The target was the helicase superfamily 3 single-stranded DNA/RNA virus domain-containing protein, possibly one domain of it, and the binder was a nanobody.

Target sequence: MVKLLIGKKGSGKTKTMLALANEMVEDSKGSVIFINKNQRLMCDLKHKIRVVCMEDFKHITNSDEYIGFIYGIISSDHDIETVFIDSILKHADIHEDNIPEFLDRLKKISNRYDIEFVVSLSVEKERLKTIDLSQFEILN

Starting nanobody: EVQLVESGGGLVQAGGSLRLFCAASGFTVSSYLIAWLRQAPGKRREWVALIMISGQTLYADSVKDRFTISRDNAKNTVSLQMNSLKPEDTAIYFCARGFTQFAKLWGQGTQVTVSS

Predicted starting complex, target first:
Amino acid sequence: MVKLLIGKKGSGKTKTMLALANEMVEDSKGSVIFINKNQRLMCDLKHKIRVVCMEDFKHITNSDEYIGFIYGIISSDHDIETVFIDSILKHADIHEDNIPEFLDRLKKISNRYDIEFVVSLSVEKERLKTIDLSQFEILN
Amino acid sequence: EVQLVESGGGLVQAGGSLRLFCAASGFTVSSYLIAWLRQAPGKRREWVALIMISGQTLYADSVKDRFTISRDNAKNTVSLQMNSLKPEDTAIYFCARGFTQFAKLWGQGTQVTVSS
């Protein structure tokens, strides 16, 4: 399943994403992955969580490459249970206009590999009226 | 032994209210994220609400403003107040440590049936 945490910039989404990951990881049977843009969040996550910083992979510049990267993570660890992706609209060429299609690709991966995705995105309230996210589970 | 036990389910008319309880033993509820999930016949288990260690709460869109999750540290319980119930709220309700289908610790579930 794909779960979404949505709100405007500065609404505390990253703090909530960190807390969700930290509070659930001790009860997880499988691996928990936390993907973000930069390194500043490493100190805020428990050791058991595998942190992936996209700043370390600057050559990933579009959504196809990003999906390929996710498949690479999955193929290297068959025990992945939950993948957090913080601030997805800051990653590669992912933006408000293509986010429904990108999230649908994550949903297909989720169904095929039995993985939960928890994704945060910064979207203005007016834009939410024009973006169809009805097939995803909204946490807020 | 670490355990969660749900109670408070039953039959209720549409528009009515019901309060579910999740009693924990072997651990302190305030030290963990606790969630309510539900499963209707023939459907996948879906999350309903959660309460974080900090006390912050999150709700699924379908129950927002109708359901309230709360924690009673003295009784070591988490509860779900369900108001303005609809037939589509009919399901087995589970409490869990964690908020995904992969949580390791679940209760047995309690049946909620909302008649029209």

Structures and outcomes alike were computed by a structure prediction model, and no experiment has confirmed any of them.

The first mutant combined four swaps in the starting design, the first parent: leucine in place of Ile53 and aspartate in place of Tyr59, both in or beside CDR2, and serine in place of Phe99 and proline in place of Thr100 in CDR3. Ile53 had packed on the target's Glu23 and made a backbone hydrogen bond to it, while Tyr59 only grazed Ile138, Leu139 and Asn140. Phe99 had filled a pocket lined by Lys3, Leu20, Met24, Phe84 and Val118, and Thr100 had rested on Glu116. The modelled interaction got far weaker, so the parent stayed. The mutant was no longer placed on the target with confidence, perhaps partly because small, polar serine could not replace phenylalanine's greasy bulk, though the swaps were not separated.

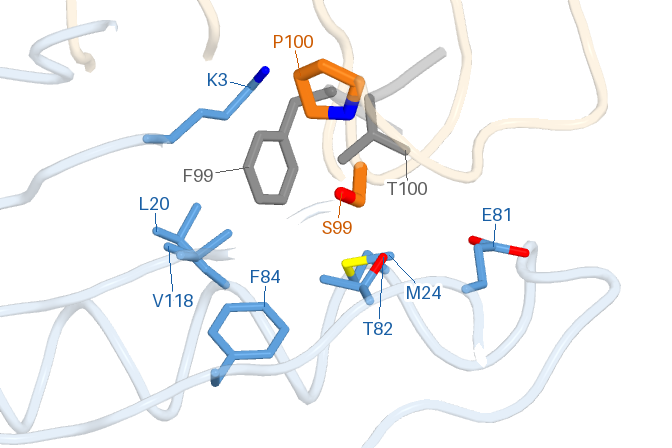
Serine in place of Phe99 and proline in place of Thr100, in orange over the old side chains in gray, with target residues including Leu20, Met24, Phe84 and Val118 in blue. Throughout, dashed lines are the polar contacts of just the one model drawn; the text follows the consensus of the predictions, so the two can differ.

The next mutant carried one swap, tyrosine in place of Ala103 in CDR3. The small alanine had made only slight contact with the target's Asp27. Computed binding went down sharply, and the parent was kept. No reliable placement came back, so there were no new contacts to read; the likeliest reason is that this spot had little room for a large ring.

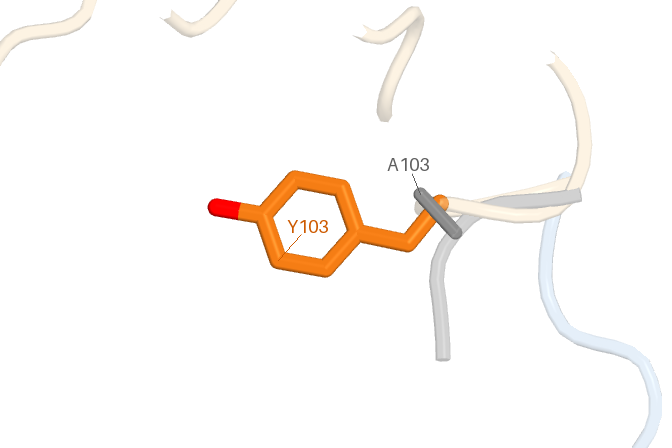
Tyrosine in place of Ala103, with no target residue close enough to be drawn.

Serine in place of Leu58 in CDR2 was then paired with arginine in place of Phe99. In the parent, Leu58 packed on the target's Leu20, and Phe99 sat in its pocket of mostly greasy residues. The modelled interaction again became far weaker, and the parent remained. The model gave no trustworthy pose. Both swaps put polar groups where greasy ones had been, which probably cost contact, but their shares could not be told apart.

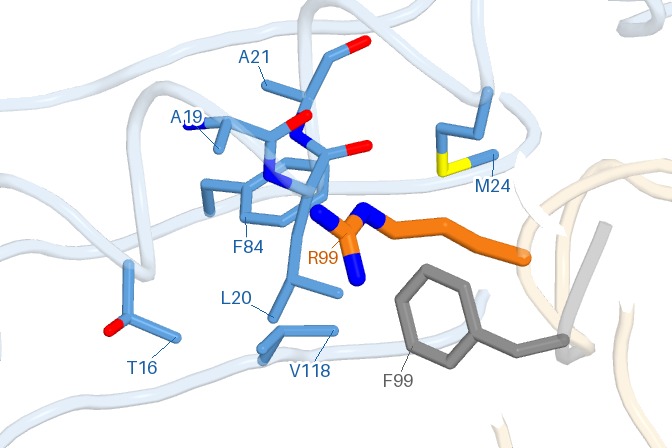
Arginine in place of Phe99, near the target's Leu20, Met24, Phe84 and Val118.

The fourth mutant put lysine in place of Gln56 in CDR2 and histidine in place of Phe102 in CDR3. Gln56 had hydrogen-bonded with the target's Thr16, and Phe102 had packed on Glu81, Asp114 and Glu116. Computed binding went up, and this mutant became the parent. Lys56 kept the hydrogen bond with Thr16. His102 still packed on Glu81 and Asp114, lost Glu116, and gained a side-chain hydrogen bond to the backbone of Asp114. A polar ring may have suited this acidic patch better than a greasy one, although the lysine could have contributed too.

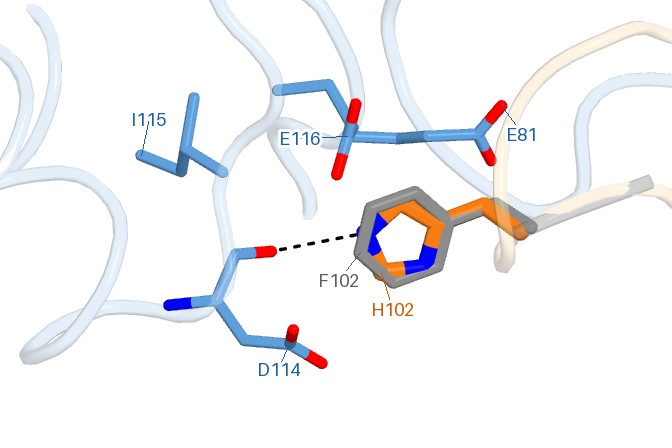
Histidine in place of Phe102, near the target's Glu81, Asp114 and Glu116.

From this new parent, valine took the place of Leu50 in CDR2 and asparagine the place of Arg97 in CDR3. Leu50 had packed on the target's Leu20; Arg97 had packed on Asp27 and formed a salt bridge with it. The modelled interaction got much weaker, leaving the parent unchanged. The pose was no longer dependable. Asparagine carries no charge to pair with Asp27, and valine is smaller than leucine, so either loss may have mattered.

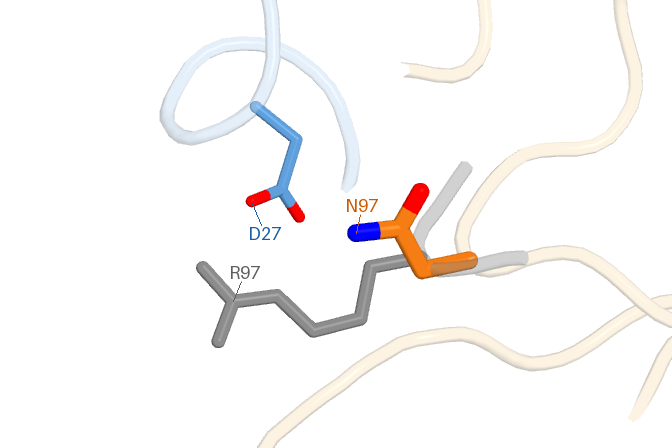
Asparagine in place of Arg97, beside the target's Asp27.

Isoleucine in place of Tyr32 in CDR1 came together with valine in place of Leu58. Tyr32 had only brushed the target's Asp27, and in this parent Leu58 made light contact with Thr16 and Leu139. Computed binding fell steeply, and the parent was retained. Yet Ile32 now packed on Asp27, Val58 packed on Leu139, and Tyr59 gained a backbone-to-backbone hydrogen bond with Asn140. These contacts do not explain the drop.

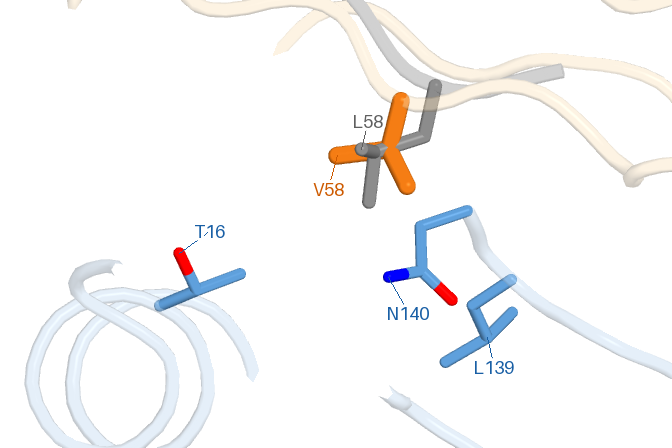
Valine in place of Leu58, near the target's Thr16, Leu139 and Asn140.

Position 32 was then changed alone, with lysine in place of Tyr32, the residue that had barely met Asp27. The modelled interaction got stronger, and the mutant became the parent. Lys32 formed a salt bridge with Asp27, and this pairing of opposite charges is the probable reason.

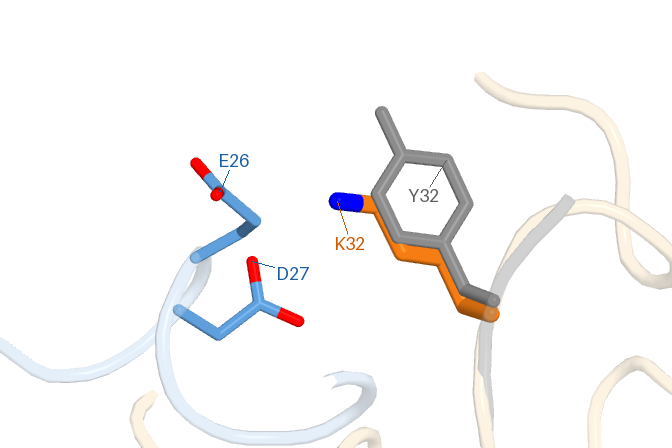
Lysine in place of Tyr32, near the target's Glu26 and Asp27.

Four swaps followed together: glycine in place of Ser31 and histidine in place of Lys32 in CDR1, leucine in place of Met52 in CDR2, and tryptophan in place of Phe99 in CDR3. Ser31 had no steady target contact, Lys32 held its salt bridge with Asp27, Met52 packed on Ala19, Leu20 and Glu23, and Phe99 occupied its pocket. Computed binding rose, and the mutant was carried forward as the parent. His32 merely skimmed Asp27, so the salt bridge was gone. Leu52 kept all of Met52's contacts, and Trp99 kept Lys3, Leu20, Met24 and Val118 but not Phe84. Asp61, in the framework, gained hydrogen bonds to Glu137 and to the backbone of Ile138, while His102 lost its bond to Asp114. The new bonds may have outweighed the losses, but no single swap can be credited.

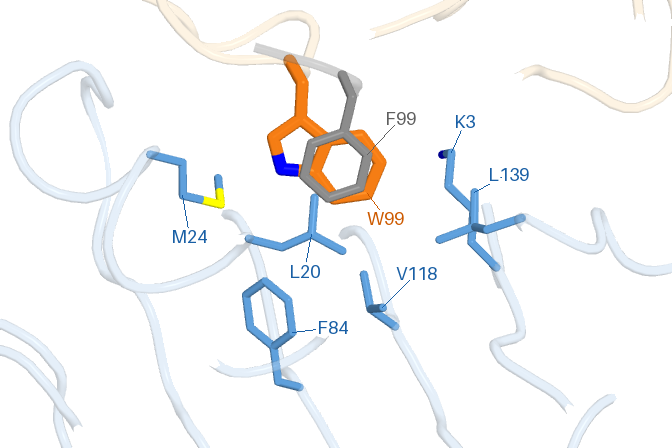
Tryptophan in place of Phe99, near the target's Lys3, Leu20, Met24, Phe84 and Val118.

The ninth mutant reversed part of that change, with tyrosine in place of His32 and phenylalanine in place of Trp99. His32 had touched Asp27 only lightly, and Trp99 had packed in the pocket. The modelled interaction got weaker, and the parent stayed. Tyr32 was no closer to Asp27. Phe99 regained Phe84 and His102 recovered its bond to Asp114, but both Asp61 hydrogen bonds vanished, a plausible source of the loss.

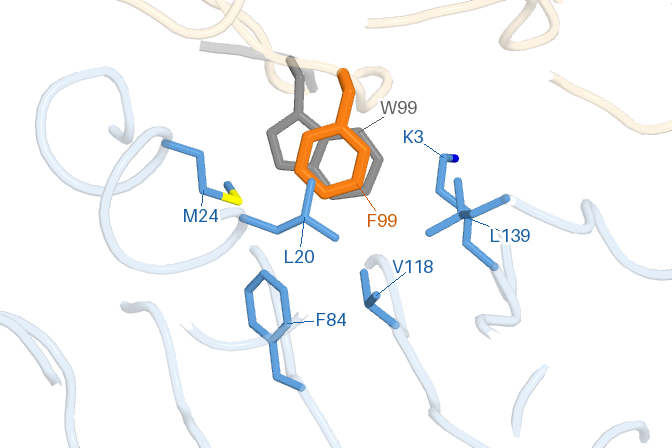
Phenylalanine in place of Trp99, near the target's Lys3, Leu20, Met24, Phe84 and Val118.

Next came tyrosine in place of Leu52 alone. Leu52 had packed on the target's Ala19, Leu20 and Glu23. Computed binding dropped heavily, so the parent was kept. No confident placement remained, probably because the larger, more polar side chain suited this site poorly.

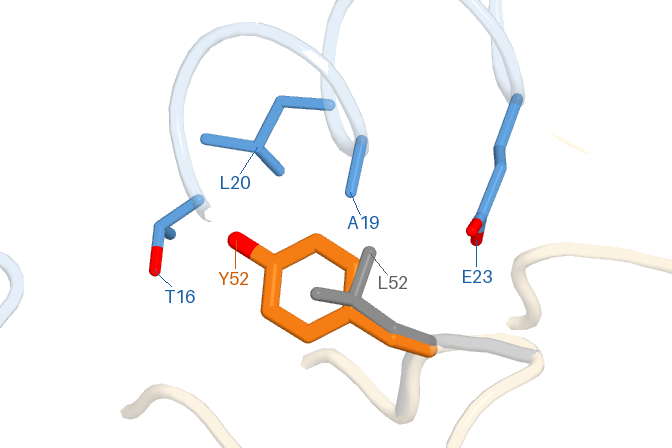
Tyrosine in place of Leu52, near the target's Thr16, Ala19, Leu20 and Glu23.

Another lone swap put alanine in place of Arg97, which had packed on Asp27 and held a salt bridge with it. The modelled interaction became weaker, and the parent remained. Ala97 still packed on Asp27 and His32 gained a hydrogen bond with it, but the salt bridge was gone. Losing that charge pair is the likely cause.

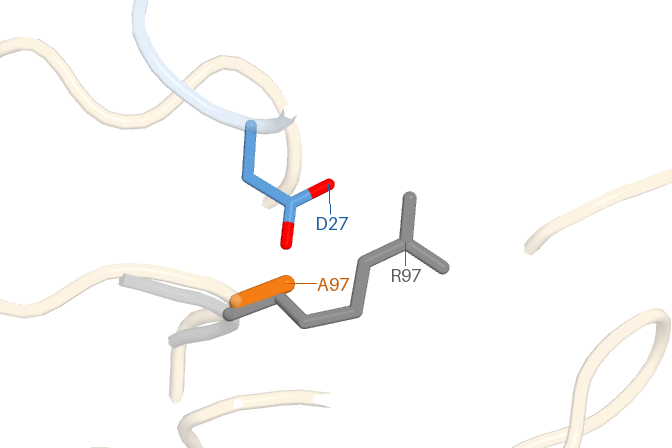
Alanine in place of Arg97, beside the target's Asp27.

Serine in place of Arg97 was then joined by phenylalanine in place of Ala103, which had made slight contact with Asp27 and Lys29. Computed binding went far down, and the parent held. The model could not settle on a pose. Serine could not supply arginine's charge and phenylalanine was much bulkier than alanine, so either may have contributed.

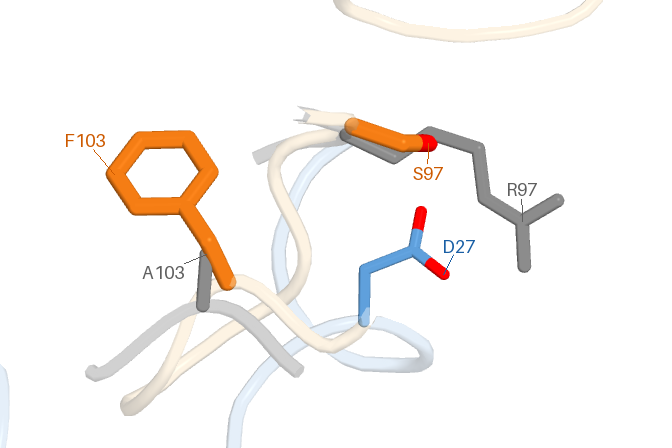
Serine in place of Arg97 and phenylalanine in place of Ala103, near the target's Asp27.

Also in CDR3, lysine in place of Gly98 was combined with aspartate in place of His102. Gly98 had hardly touched Asp27, while His102 packed on Glu81 and shared a backbone-to-backbone hydrogen bond with Lys29. The modelled interaction got much weaker, and the parent stayed. Lys98 packed on Met24 and Asp27 and formed a salt bridge with Glu81, but Asp102 sat near Glu81 with the same negative charge and lost the bond with Lys29. That repulsion may have outweighed the new salt bridge.

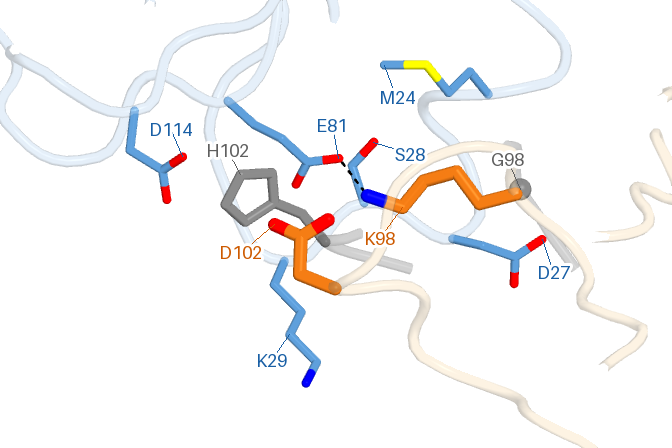
Aspartate in place of His102 and lysine in place of Gly98, near the target's Met24, Asp27, Lys29, Glu81 and Asp114.

The fourteenth mutant used asparagine in place of Ile53, tyrosine in place of Arg97, phenylalanine in place of Trp99 and histidine in place of Lys104. Ile53 had packed on Glu23, Arg97 had its salt bridge, Trp99 filled the pocket, and Lys104 bonded to the backbone of Glu26 and paired backbone to backbone with Asp27. Computed binding declined greatly, and the parent was unchanged. Asn53 kept only its backbone bond to Glu23, Tyr97 packed on Asp27 without a salt bridge, and His104 lost Glu26. Phe99 stayed in the pocket and added Leu139. The lost charge at position 97 was probably one factor among several.

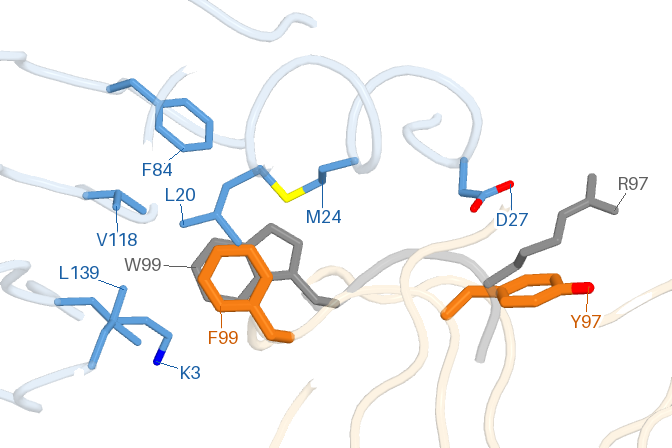
Phenylalanine in place of Trp99 and tyrosine in place of Arg97, near the target's Lys3, Leu20, Met24, Asp27 and Val118.

In CDR2, phenylalanine in place of Leu50 came with serine in place of Lys56. Leu50 had packed on Leu20, and Lys56 on Thr16. The modelled interaction weakened severely, and the parent was kept. Phe50 still packed on Leu20, but Ser56 had no steady contact, and neighboring Leu58 and Leu52 lost some of theirs. The bulkier ring may have disturbed that packing.

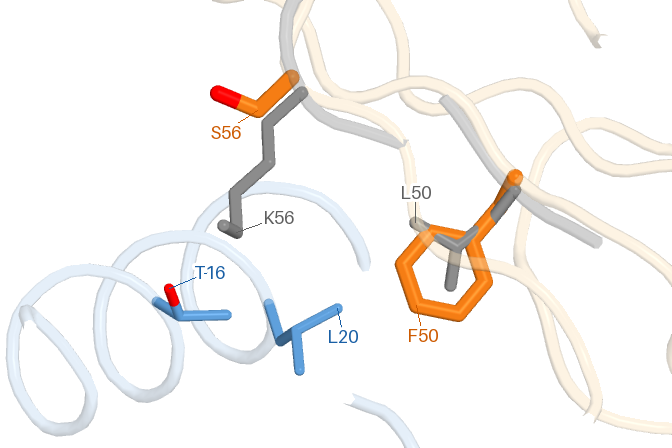
Phenylalanine in place of Leu50 and serine in place of Lys56, near the target's Thr16 and Leu20.

The last mutant placed alanine at His32, serine at Leu58, glutamine at Arg97 and tyrosine at Thr100. His32 had grazed Asp27, Leu58 packed on Leu20 and Leu139, Arg97 held its salt bridge, and Thr100 hydrogen-bonded with Glu81. Computed binding collapsed, so the parent stood. With no reliable pose, the swaps could not be ranked, though losing both a greasy contact and a positive charge fits the result.

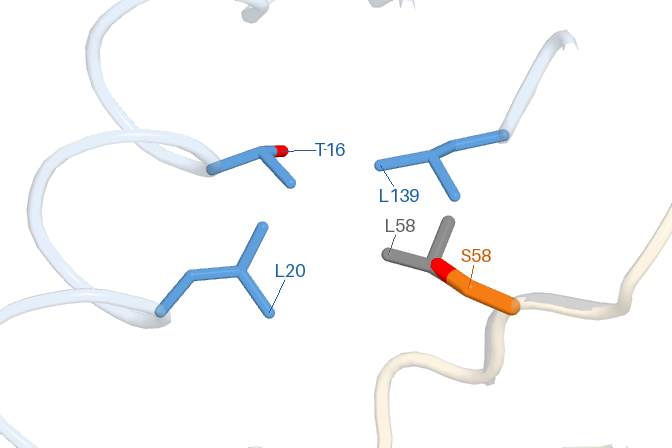
Serine in place of Leu58, near the target's Thr16, Leu20 and Leu139.

The best design was therefore the mutant that had brought in Gly31, His32, Leu52 and Trp99, on top of Lys56 and His102. Its modelled interaction was far stronger than the starting design's.

Final nanobody: EVQLVESGGGLVQAGGSLRLFCAASGFTVSGHLIAWLRQAPGKRREWVALILISGKTLYADSVKDRFTISRDNAKNTVSLQMNSLKPEDTAIYFCARGWTQHAKLWGQGTQVTVSS

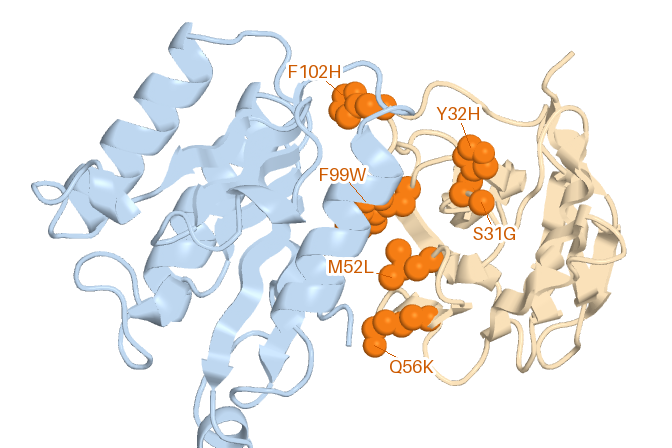
The whole final complex, with the target pale blue, the nanobody pale orange, and the side chains that differ from the start as orange spheres.

For this target, the predictions favored a greasy center edged with charge. Positions 50, 52 and 58 packed around the target's Leu20 and favored leucine: tyrosine at 52 failed by itself in the model, while the evidence at 50 and 58 came from combined swaps. Position 99 called for a large aromatic side chain. Tryptophan appeared in the best design, but its edge over phenylalanine was never isolated, and serine and arginine appeared only in much weaker mutants. Position 97 favored arginine to pair with Asp27; alanine alone weakened the prediction, and no other replacement tried there did well. At position 32, lysine helped in one parent, yet histidine was present in the best design, so a charge there seemed useful but not essential. Position 102, near Glu81, accepted histidine, whereas a negative charge was best avoided. Position 103 favored a small residue, since tyrosine alone was strongly disfavored. Isoleucine at 53 and lysine at 56 and 104 were also worth keeping, though their replacements were tested only in company.